# Substitutions in a nanobody designed against HPr

The target was the phosphocarrier protein HPr from Eubacteriales.

Target sequence: MKEFTYQIREQNGIHARPAAQLVKEAQKFSSDLTVEKDGRSANLKKLFALMALNVRCGDKVVLSVSGPDEQNAMQSLKTFFQEYL

Starting nanobody, numbered sequentially along the chain: QVQLQESGGGLVQPGGSLRLSCAASGSTSSIYGMGWYRQAPGKQREQVATIRPDRPPAYADSVKGRFTISRDNAKNTVYLQMNSLKPEDTAVYYCNARVENGIDIYNNSWGQGTQVTVSS

Computed backbone of the complex, before any changes:
């Protein structure tokens, strides 16, 4: 199990376009992937749950990955967040 | 609402063992998963171990092989068996429950914490 804390820099937060791309990236992995904000968490492989979390610019989020490909999944998520969010 | 009560913390020498317990009460049928987090002074709270339905338990790399999480569903209680304790394990340990709040969305419920101190 691995964790990564990140503060969102994207002005529109995790809005529909990056959310759909993030979900598609997350679905490549067999590990369990979650995002937590302000005491709520959502399955990163589910677009509706991610959007309902309502992640905005400046929010701190915690990514958690657990499973057989967790190392590769965490590297992919870090790159995505740092590049697009 | 879900209420969580931790117990079993204390002072222990390096190499020693402790067993933490967390009893859940209230709307326990809405609990998706439970786990343990810890927070050392001046550090962020971090996940230690989690247990969920239909999943193997998961552990932070720093505790794999030393800590074991288990659940007694009849008692709505989770346990953390901590073996081979190190000074680096010194922290307040918090029980956590992820309580259903929509499809694939969960609220966190927290206990008040129990202190674990590992010192010679």
């Amino acid at each position: 199990m691995k964790e990564f804390t990140y503060q969102i820099r994207e002005q529109n937060g995790i809005h529909a376009r990056p959310a759909a791309q993030l979900v598609k990236e997350a679905q490549k992995f067999s590990s369990d992937l979650t995002v937590e904000k302000d005491g709520r968490s959502a399955n990163l492989k589910k677009l509706f749950a991610l959007m309902a979390l309502n992640v905005r610019c400046g929010d701190k989020v915690v990514l958690s990955v657990s499973g057989p490909d967790e190392q590769n999944a965490m590297q992919s998520l870090k790159t995505f967040f740092q590049e697009y969010l | 609402q879900v209420q969580l009560q931790e117990s079993g913390g204390g002072l222990v020498q390096p190499g020693g063992s402790l067993r933490l317990s967390c009893a859940a009460s209230g709307s326990t049928s809405s609990i998706y998963g439970m786990g343990w987090y810890r927070q050392a002074p001046g550090k962020q709270r971090e996940q230690v171990a989690t247990i969920r339905p239909d999943r193997p338990p998961a552990y932070a790399d720093s505790v794999k092989g030393r800590f074991t999480i288990s659940r007694d569903n009849a008692k709505n209680t989770v346990y953390l068996q901590m073996n081979s304790l190190k000074p680096e394990d010194t922290a307040v340990y918090y029980c956590n429950a992820r309580v259903e709040n929509g499809i694939d969305i969960y609220n966190n419920s927290w206990g008040q914490g129990t202190q674990v101190t590992v010192s010679s």

All structures and effects on binding were estimated by modeling, and none was tested by experiment.

## Mutant 1

The nanobody's CDR3 received Ile103→Val and Asp104→Pro. Ile103 had grazed HPr Ala49, while Asp104 had rested against HPr Asn43 and Lys46, sharing a backbone hydrogen bond with Asn43. The pair was predicted to be damaging, and the starting design remained the incumbent. No reliable complex emerged. Proline lacks an amide hydrogen and restricts the backbone, so it may have disrupted the pairing with Asn43.

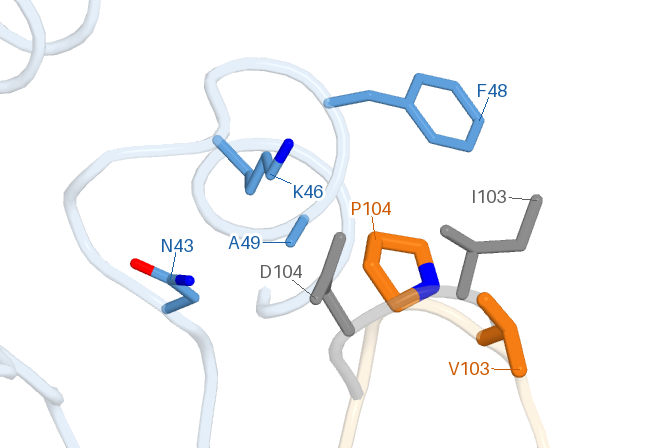
Asp104→Pro and Ile103→Val near HPr Asn43, Lys46 and Ala49, with old side chains gray, new ones orange and target residues blue. Here and below, any dashes link polar atoms that lie close in one sampled model; some don't hold up in repeat predictions, and the text doesn't count them.

## Mutant 2

Tyr59→Ser altered a CDR2 residue whose backbone bonded to that of HPr Met1, and Asn107→Tyr a CDR3 residue that brushed HPr Gly39 and Arg40. The substitutions were predicted to be tolerated, without displacing the incumbent. Ser59 and Tyr107 only skimmed Met1 and Gly39, respectively, and the nanobody's Gln47 stopped packing against HPr Glu3. The backbone bond at 59 appeared dispensable in this combination.

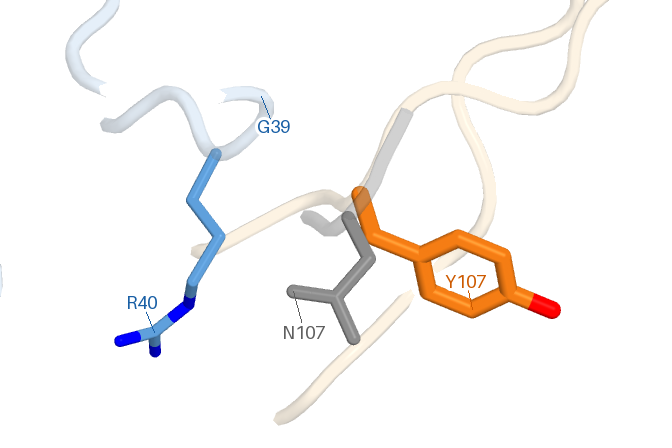
Asn107→Tyr beside HPr Gly39 and Arg40.

## Mutant 3

Next came Ala58→Ile in CDR2, with Ile105→Leu and Asn108→Lys in CDR3. Ala58 had contacted HPr Met1, and Ile105 HPr Ala49. Asn108 had hydrogen-bonded to HPr Glu36 and paired with the Gly39 backbone. The set was expected to reduce affinity and was discarded. With no dependable binding geometry, no single substitution could be blamed.

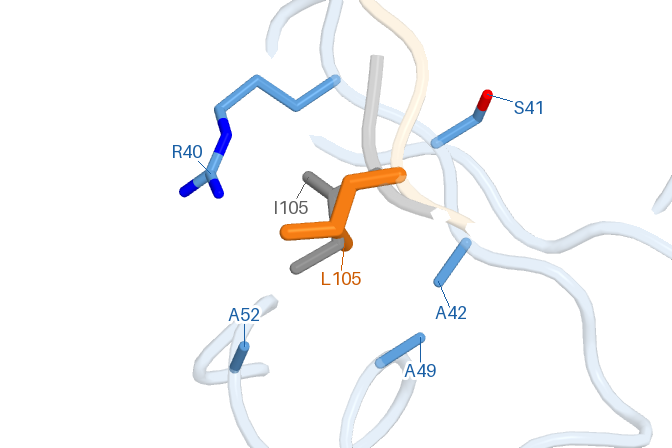
Ile105→Leu near HPr Ala42, Ala49 and Ala52.

## Mutant 4

Thr50→Ser trimmed a CDR2 residue at the fringe of HPr Met1, while Asn108→Phe replaced the partner of HPr Glu36 and Gly39. This combination was predicted to be damaging and was dropped. Its placement was uncertain, but phenylalanine's inability to donate a side-chain hydrogen bond to Glu36 offered one explanation.

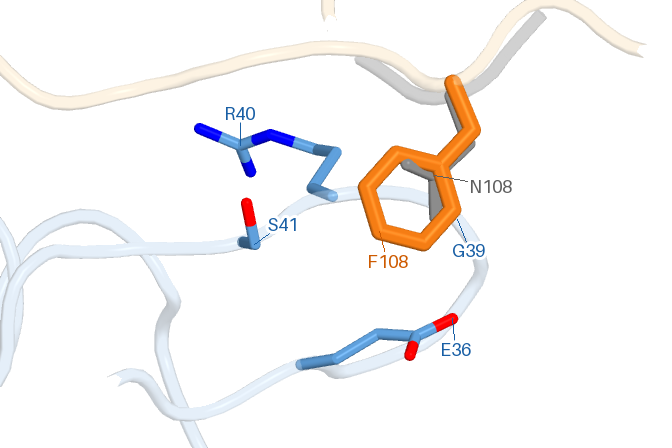
Asn108→Phe among HPr Glu36, Gly39, Arg40 and Ser41.

## Mutant 5

Arg98→Ser and Ile105→Trp both lay in CDR3. Arg98 had formed a salt bridge with HPr Glu36 and a hydrogen bond with Ser41; Ile105 had leaned on HPr Ala49. Affinity was expected to fall, so the incumbent stayed. The model settled on no convincing arrangement. Serine was probably too short to replace arginine, and tryptophan may have been hard to accommodate.

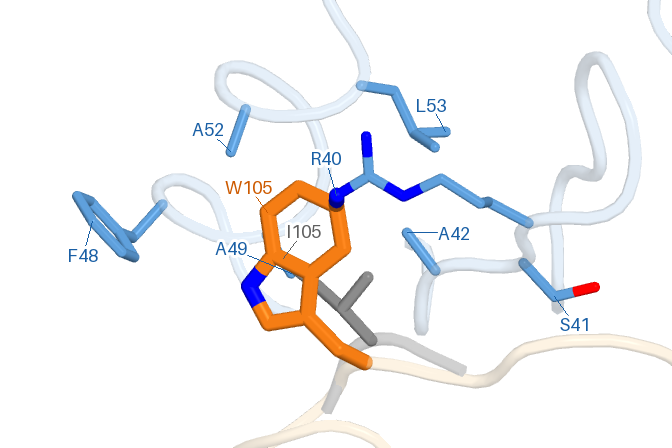
Ile105→Trp near HPr Ala42, Ala49, Ala52 and Leu53.

## Mutant 6

Glu100→Ile, at a CDR3 position without lasting target contact, accompanied Ile105→Leu, opposite HPr Ala49. The pair was predicted to be advantageous and became the incumbent. Ile100 remained off the interface, but Leu105 reached HPr Ala42 and Ala52 as well as Ala49. Leucine branches farther from the backbone than isoleucine and may have fitted this nonpolar patch better. Its presence here suggested that mutant 3 had suffered from its other substitutions.

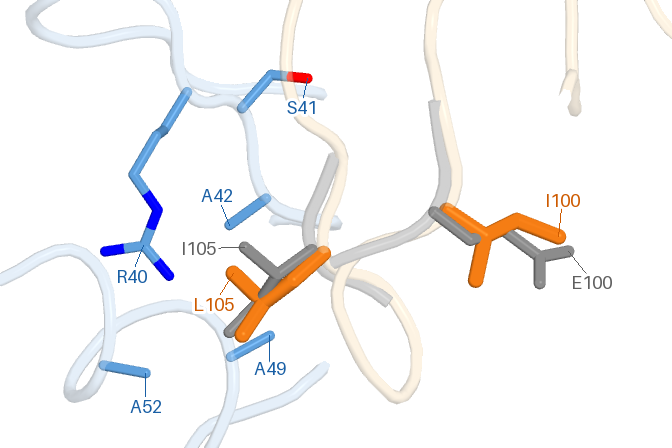
Ile105→Leu and Glu100→Ile, with HPr Ala42, Ala49 and Ala52.

## Mutant 7

Ala58→Gly, Arg98→Met and Tyr106→Gly changed the residues that met HPr Met1, the Ser41 hydroxyl region and the Ser41 backbone, respectively. Together they were predicted to be severely damaging and were rejected. No trustworthy complex was obtained. Methionine could not reproduce arginine's hydrogen bonding, and glycine at 106 may have loosened the paired CDR3 backbone.

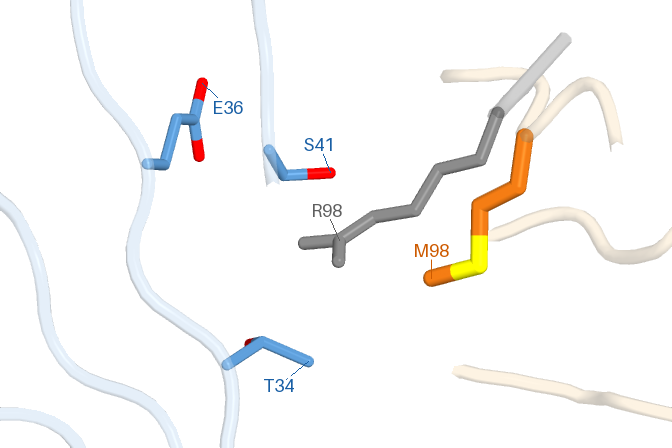
Arg98→Met laid onto the earlier design's pose, near HPr Thr34, Glu36 and Ser41.

## Mutant 8

This mutant combined Arg52→Ser in CDR2 with Arg98→Tyr and Leu105→Pro. Arg52 had formed a salt bridge with HPr Asp32, Arg98 had bonded to HPr Ser41, and Leu105 had covered the alanine patch. The substitutions were expected to reduce affinity sharply and were not kept. The binding mode was unresolved; losing a charge pair and putting proline between two backbone-bonded residues were both plausible causes.

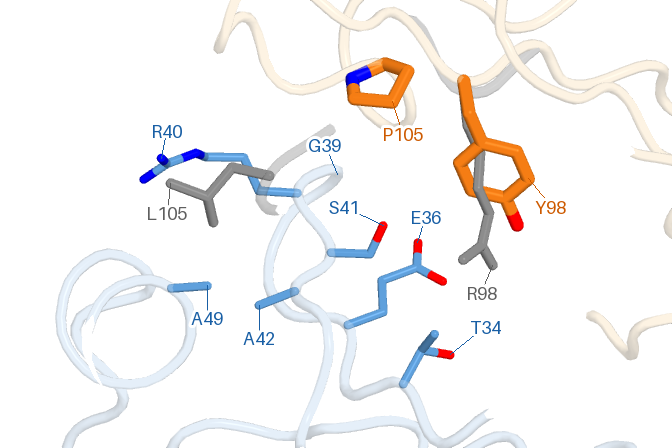
Leu105→Pro and Arg98→Tyr laid onto the earlier design's pose, near HPr Glu36, Ser41, Ala42 and Ala49.

## Mutant 9

Gly102→Ala changed a CDR3 residue with no persistent contact, and Asn108→His changed the one bonded to HPr Glu36 and Gly39. The pair was expected to enhance affinity greatly, giving a new incumbent. His108 kept both bonds, added one to HPr Ser41 and packed against all three residues. The nanobody's framework residues Gln44 and Gln47 gained hydrogen bonds to HPr Thr5 and Glu3, although Leu105 slipped from HPr Ala49 and Ala52.

Histidine offered a flat ring together with hydrogen-bonding nitrogens, a combination that neither lysine nor phenylalanine had supplied. Ala102 made no stable contact but may have helped by stiffening the loop.

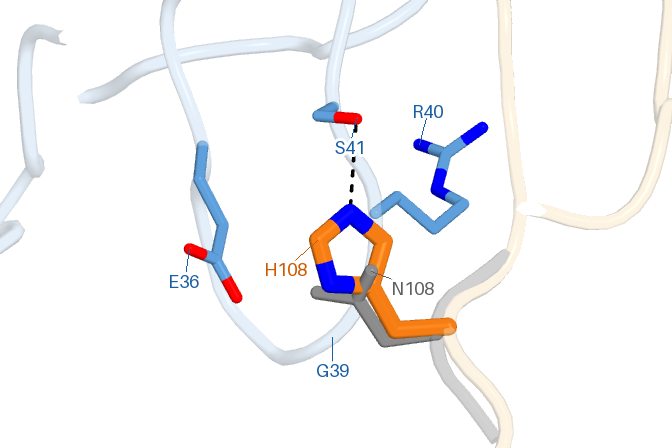
Asn108→His among HPr Glu36, Gly39, Arg40 and Ser41.

## Mutant 10

Arg55→Tyr and Tyr59→Phe in CDR2 joined Tyr106→Arg. Arg55 had made a salt bridge with HPr Asp32, while the tyrosines had paired with the backbones of HPr Met1 and Ser41, respectively. The mutant was predicted to be strongly damaging and was set aside. It could not be placed with confidence. Since position 59 had accepted serine, suspicion fell mainly on the other two substitutions.

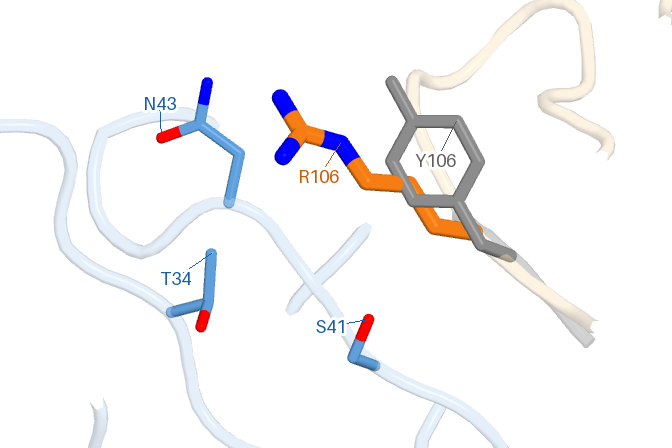
Tyr106→Arg near HPr Thr34, Ser41 and Asn43.

## Mutant 11

Asn101→Ile and Ile103→Asp affected the middle of CDR3, where Asn101 had lacked a regular partner and Ile103 had just reached HPr Ala49. These substitutions were predicted to be advantageous and were carried forward. Ile101 now lay against HPr Arg40, whose long aliphatic stem can support nonpolar packing. Asp103 remained peripheral, so the new contact was the more visible explanation, though it was not isolated.

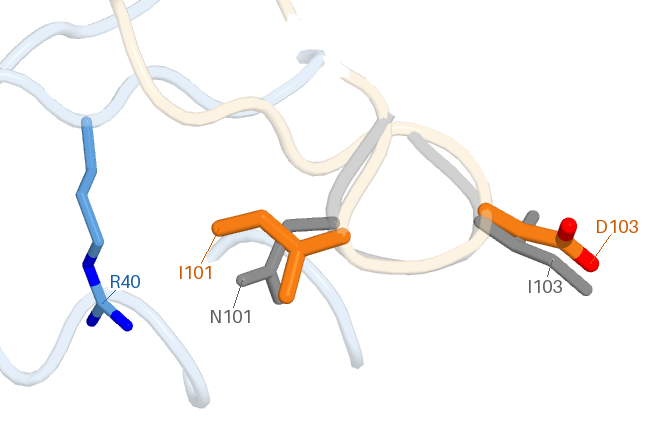
Asn101→Ile and Ile103→Asp, with HPr Arg40.

## Mutant 12

Arg98→Pro, Asp104→Thr and Tyr106→Phe were introduced together. Arg98 now only grazed HPr Thr34 and Ser41, Asp104 held HPr Asn43 through backbone pairing and a further hydrogen bond, and Tyr106 paired with Ser41. A large reduction in affinity was expected, and the incumbent stood. Both backbone pairings survived, but Thr104 lacked the extra bond and Pro98 had no consistent contact. These modest losses explained little; proline may also have distorted the base of CDR3.

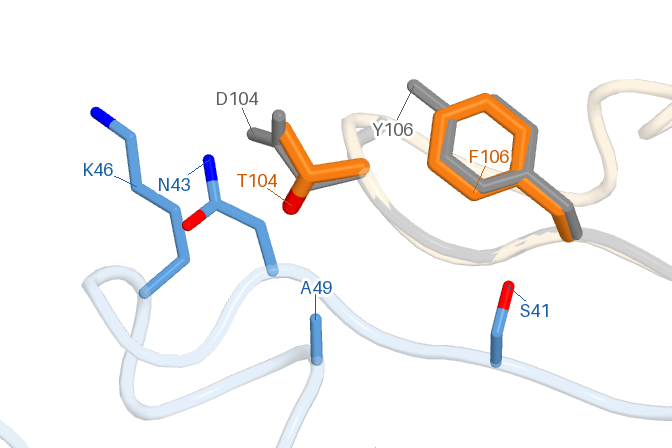
Asp104→Thr and Tyr106→Phe near HPr Ser41, Asn43 and Lys46.

## Mutant 13

Tyr32→Phe and Gly33→Ala altered CDR1 residues without sustained target contact, while Asn107→Leu lay at the edge of HPr Gly39 and Arg40. The set was expected to enhance affinity and became the incumbent. Contacts were essentially unchanged and did not account for the gain, which may have reflected packing within the nanobody.

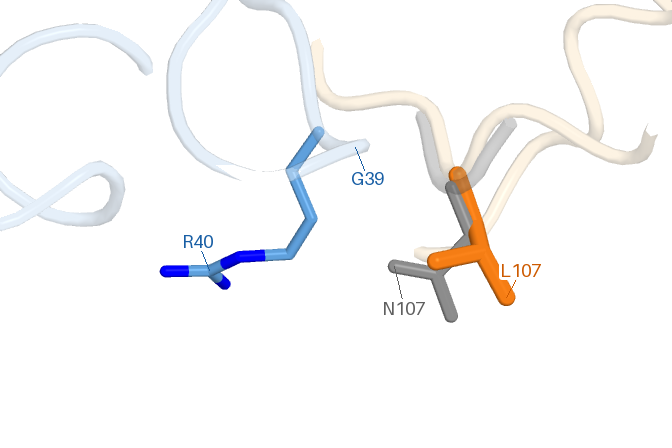
Asn107→Leu beside HPr Gly39 and Arg40.

## Mutant 14

Thr50→Leu and Ala58→Thr changed two neighbors of HPr Met1, and Leu105→Tyr replaced a residue now seated against HPr Ala42 and Leu53. The combination was predicted to be damaging and was not adopted. Tyr105 contacted HPr Arg40, Ala52 and Leu53 and bonded to the Ala52 backbone, but left Ala42. Leu50 lost touch with the target, and Thr58 shifted to HPr Ser66. The new contacts perhaps failed to compensate for leaving Met1 and Ala42.

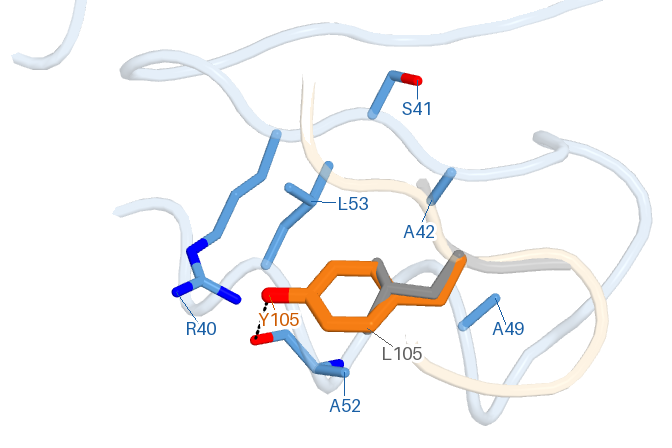
Leu105→Tyr among HPr Arg40, Ala42, Ala52 and Leu53.

## Mutant 15

Arg52→Tyr, Tyr106→Arg and Leu107→Ile replaced, in order, a salt-bridge partner of HPr Asp32, the backbone partner of Ser41 and a marginal neighbor of Gly39 and Arg40. They were predicted to be highly damaging, leaving the incumbent in place. No credible orientation emerged. As in mutant 10, a lost charge opposite Asp32 coincided with arginine at 106, so the two effects could not be separated.

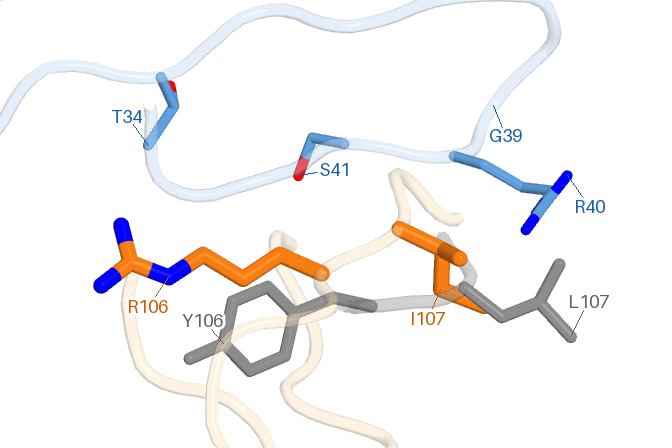
Tyr106→Arg and Leu107→Ile near HPr Gly39, Arg40 and Ser41.

## Mutant 16

Ala58→Leu enlarged the residue against HPr Met1, and Arg98→Ser shortened the one skirting HPr Thr34 and Ser41. The pair was expected to reduce affinity substantially and was discarded. Leu58 met HPr Ser66 instead of Met1, as Thr58 had, and Ser98 made no lasting contact. Alanine's size may have suited Met1, and Arg98 may have mattered more than its light contacts implied.

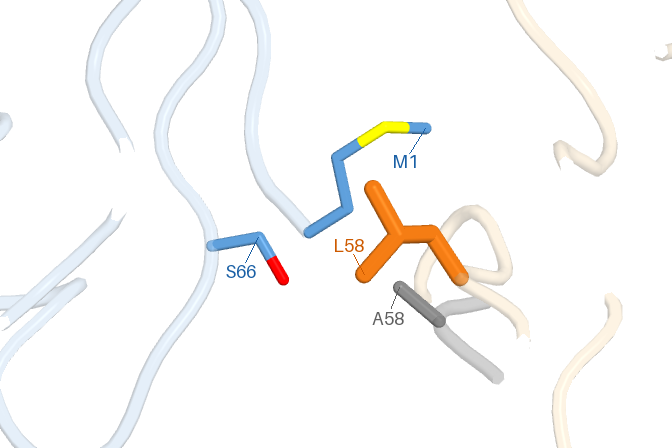
Ala58→Leu near HPr Met1 and Ser66.

## What the predictions favored

Mutant 13, which also carried the substitutions of mutants 6, 9 and 11, was the best design overall, with a confidently modeled interface and far better predicted binding than the start.

Final sequence: QVQLQESGGGLVQPGGSLRLSCAASGSTSSIFAMGWYRQAPGKQREQVATIRPDRPPAYADSVKGRFTISRDNAKNTVYLQMNSLKPEDTAVYYCNARVIIADDLYLHSWGQGTQVTVSS

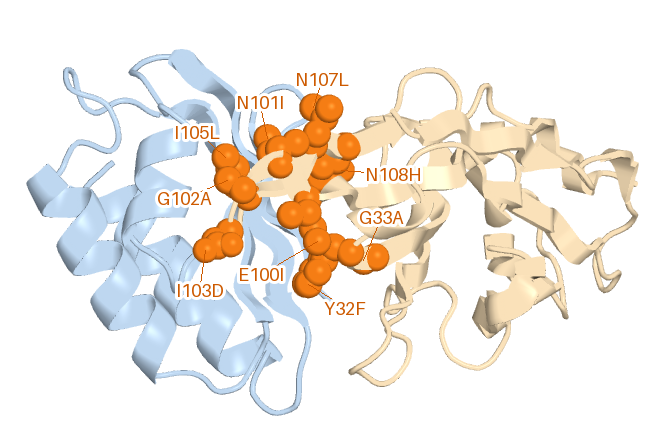
The final complex, with HPr pale blue, the nanobody pale orange and side chains differing from the start as orange spheres.

The predictions favored a CDR3 whose backbone at 104, 106 and 108 paired with HPr Asn43, Ser41 and Gly39. The preferred side chains were aspartate at 104 for an extra bond to Asn43, a medium-sized nonpolar leucine at 105 against HPr Ala42 and Leu53, tyrosine at 106, and histidine at 108 for both packing and hydrogen bonding at Ser41.

Elsewhere, they favored the nanobody's Arg52 and Arg55 opposite HPr Asp32, and the small Ala58 against HPr Met1. Its framework residues Gln44, Gln47 and Asp61, never varied, supplied polar partners for HPr Thr5, Glu3 and Lys2.

Changes to avoid included proline at 98, 104 or 105, large aromatics at 105, removal of either arginine facing Asp32, and replacement of Ala58, Arg98 or Tyr106. Each appeared only in mutants predicted to bind less well, but always alongside other substitutions, so its individual cost remained an inference.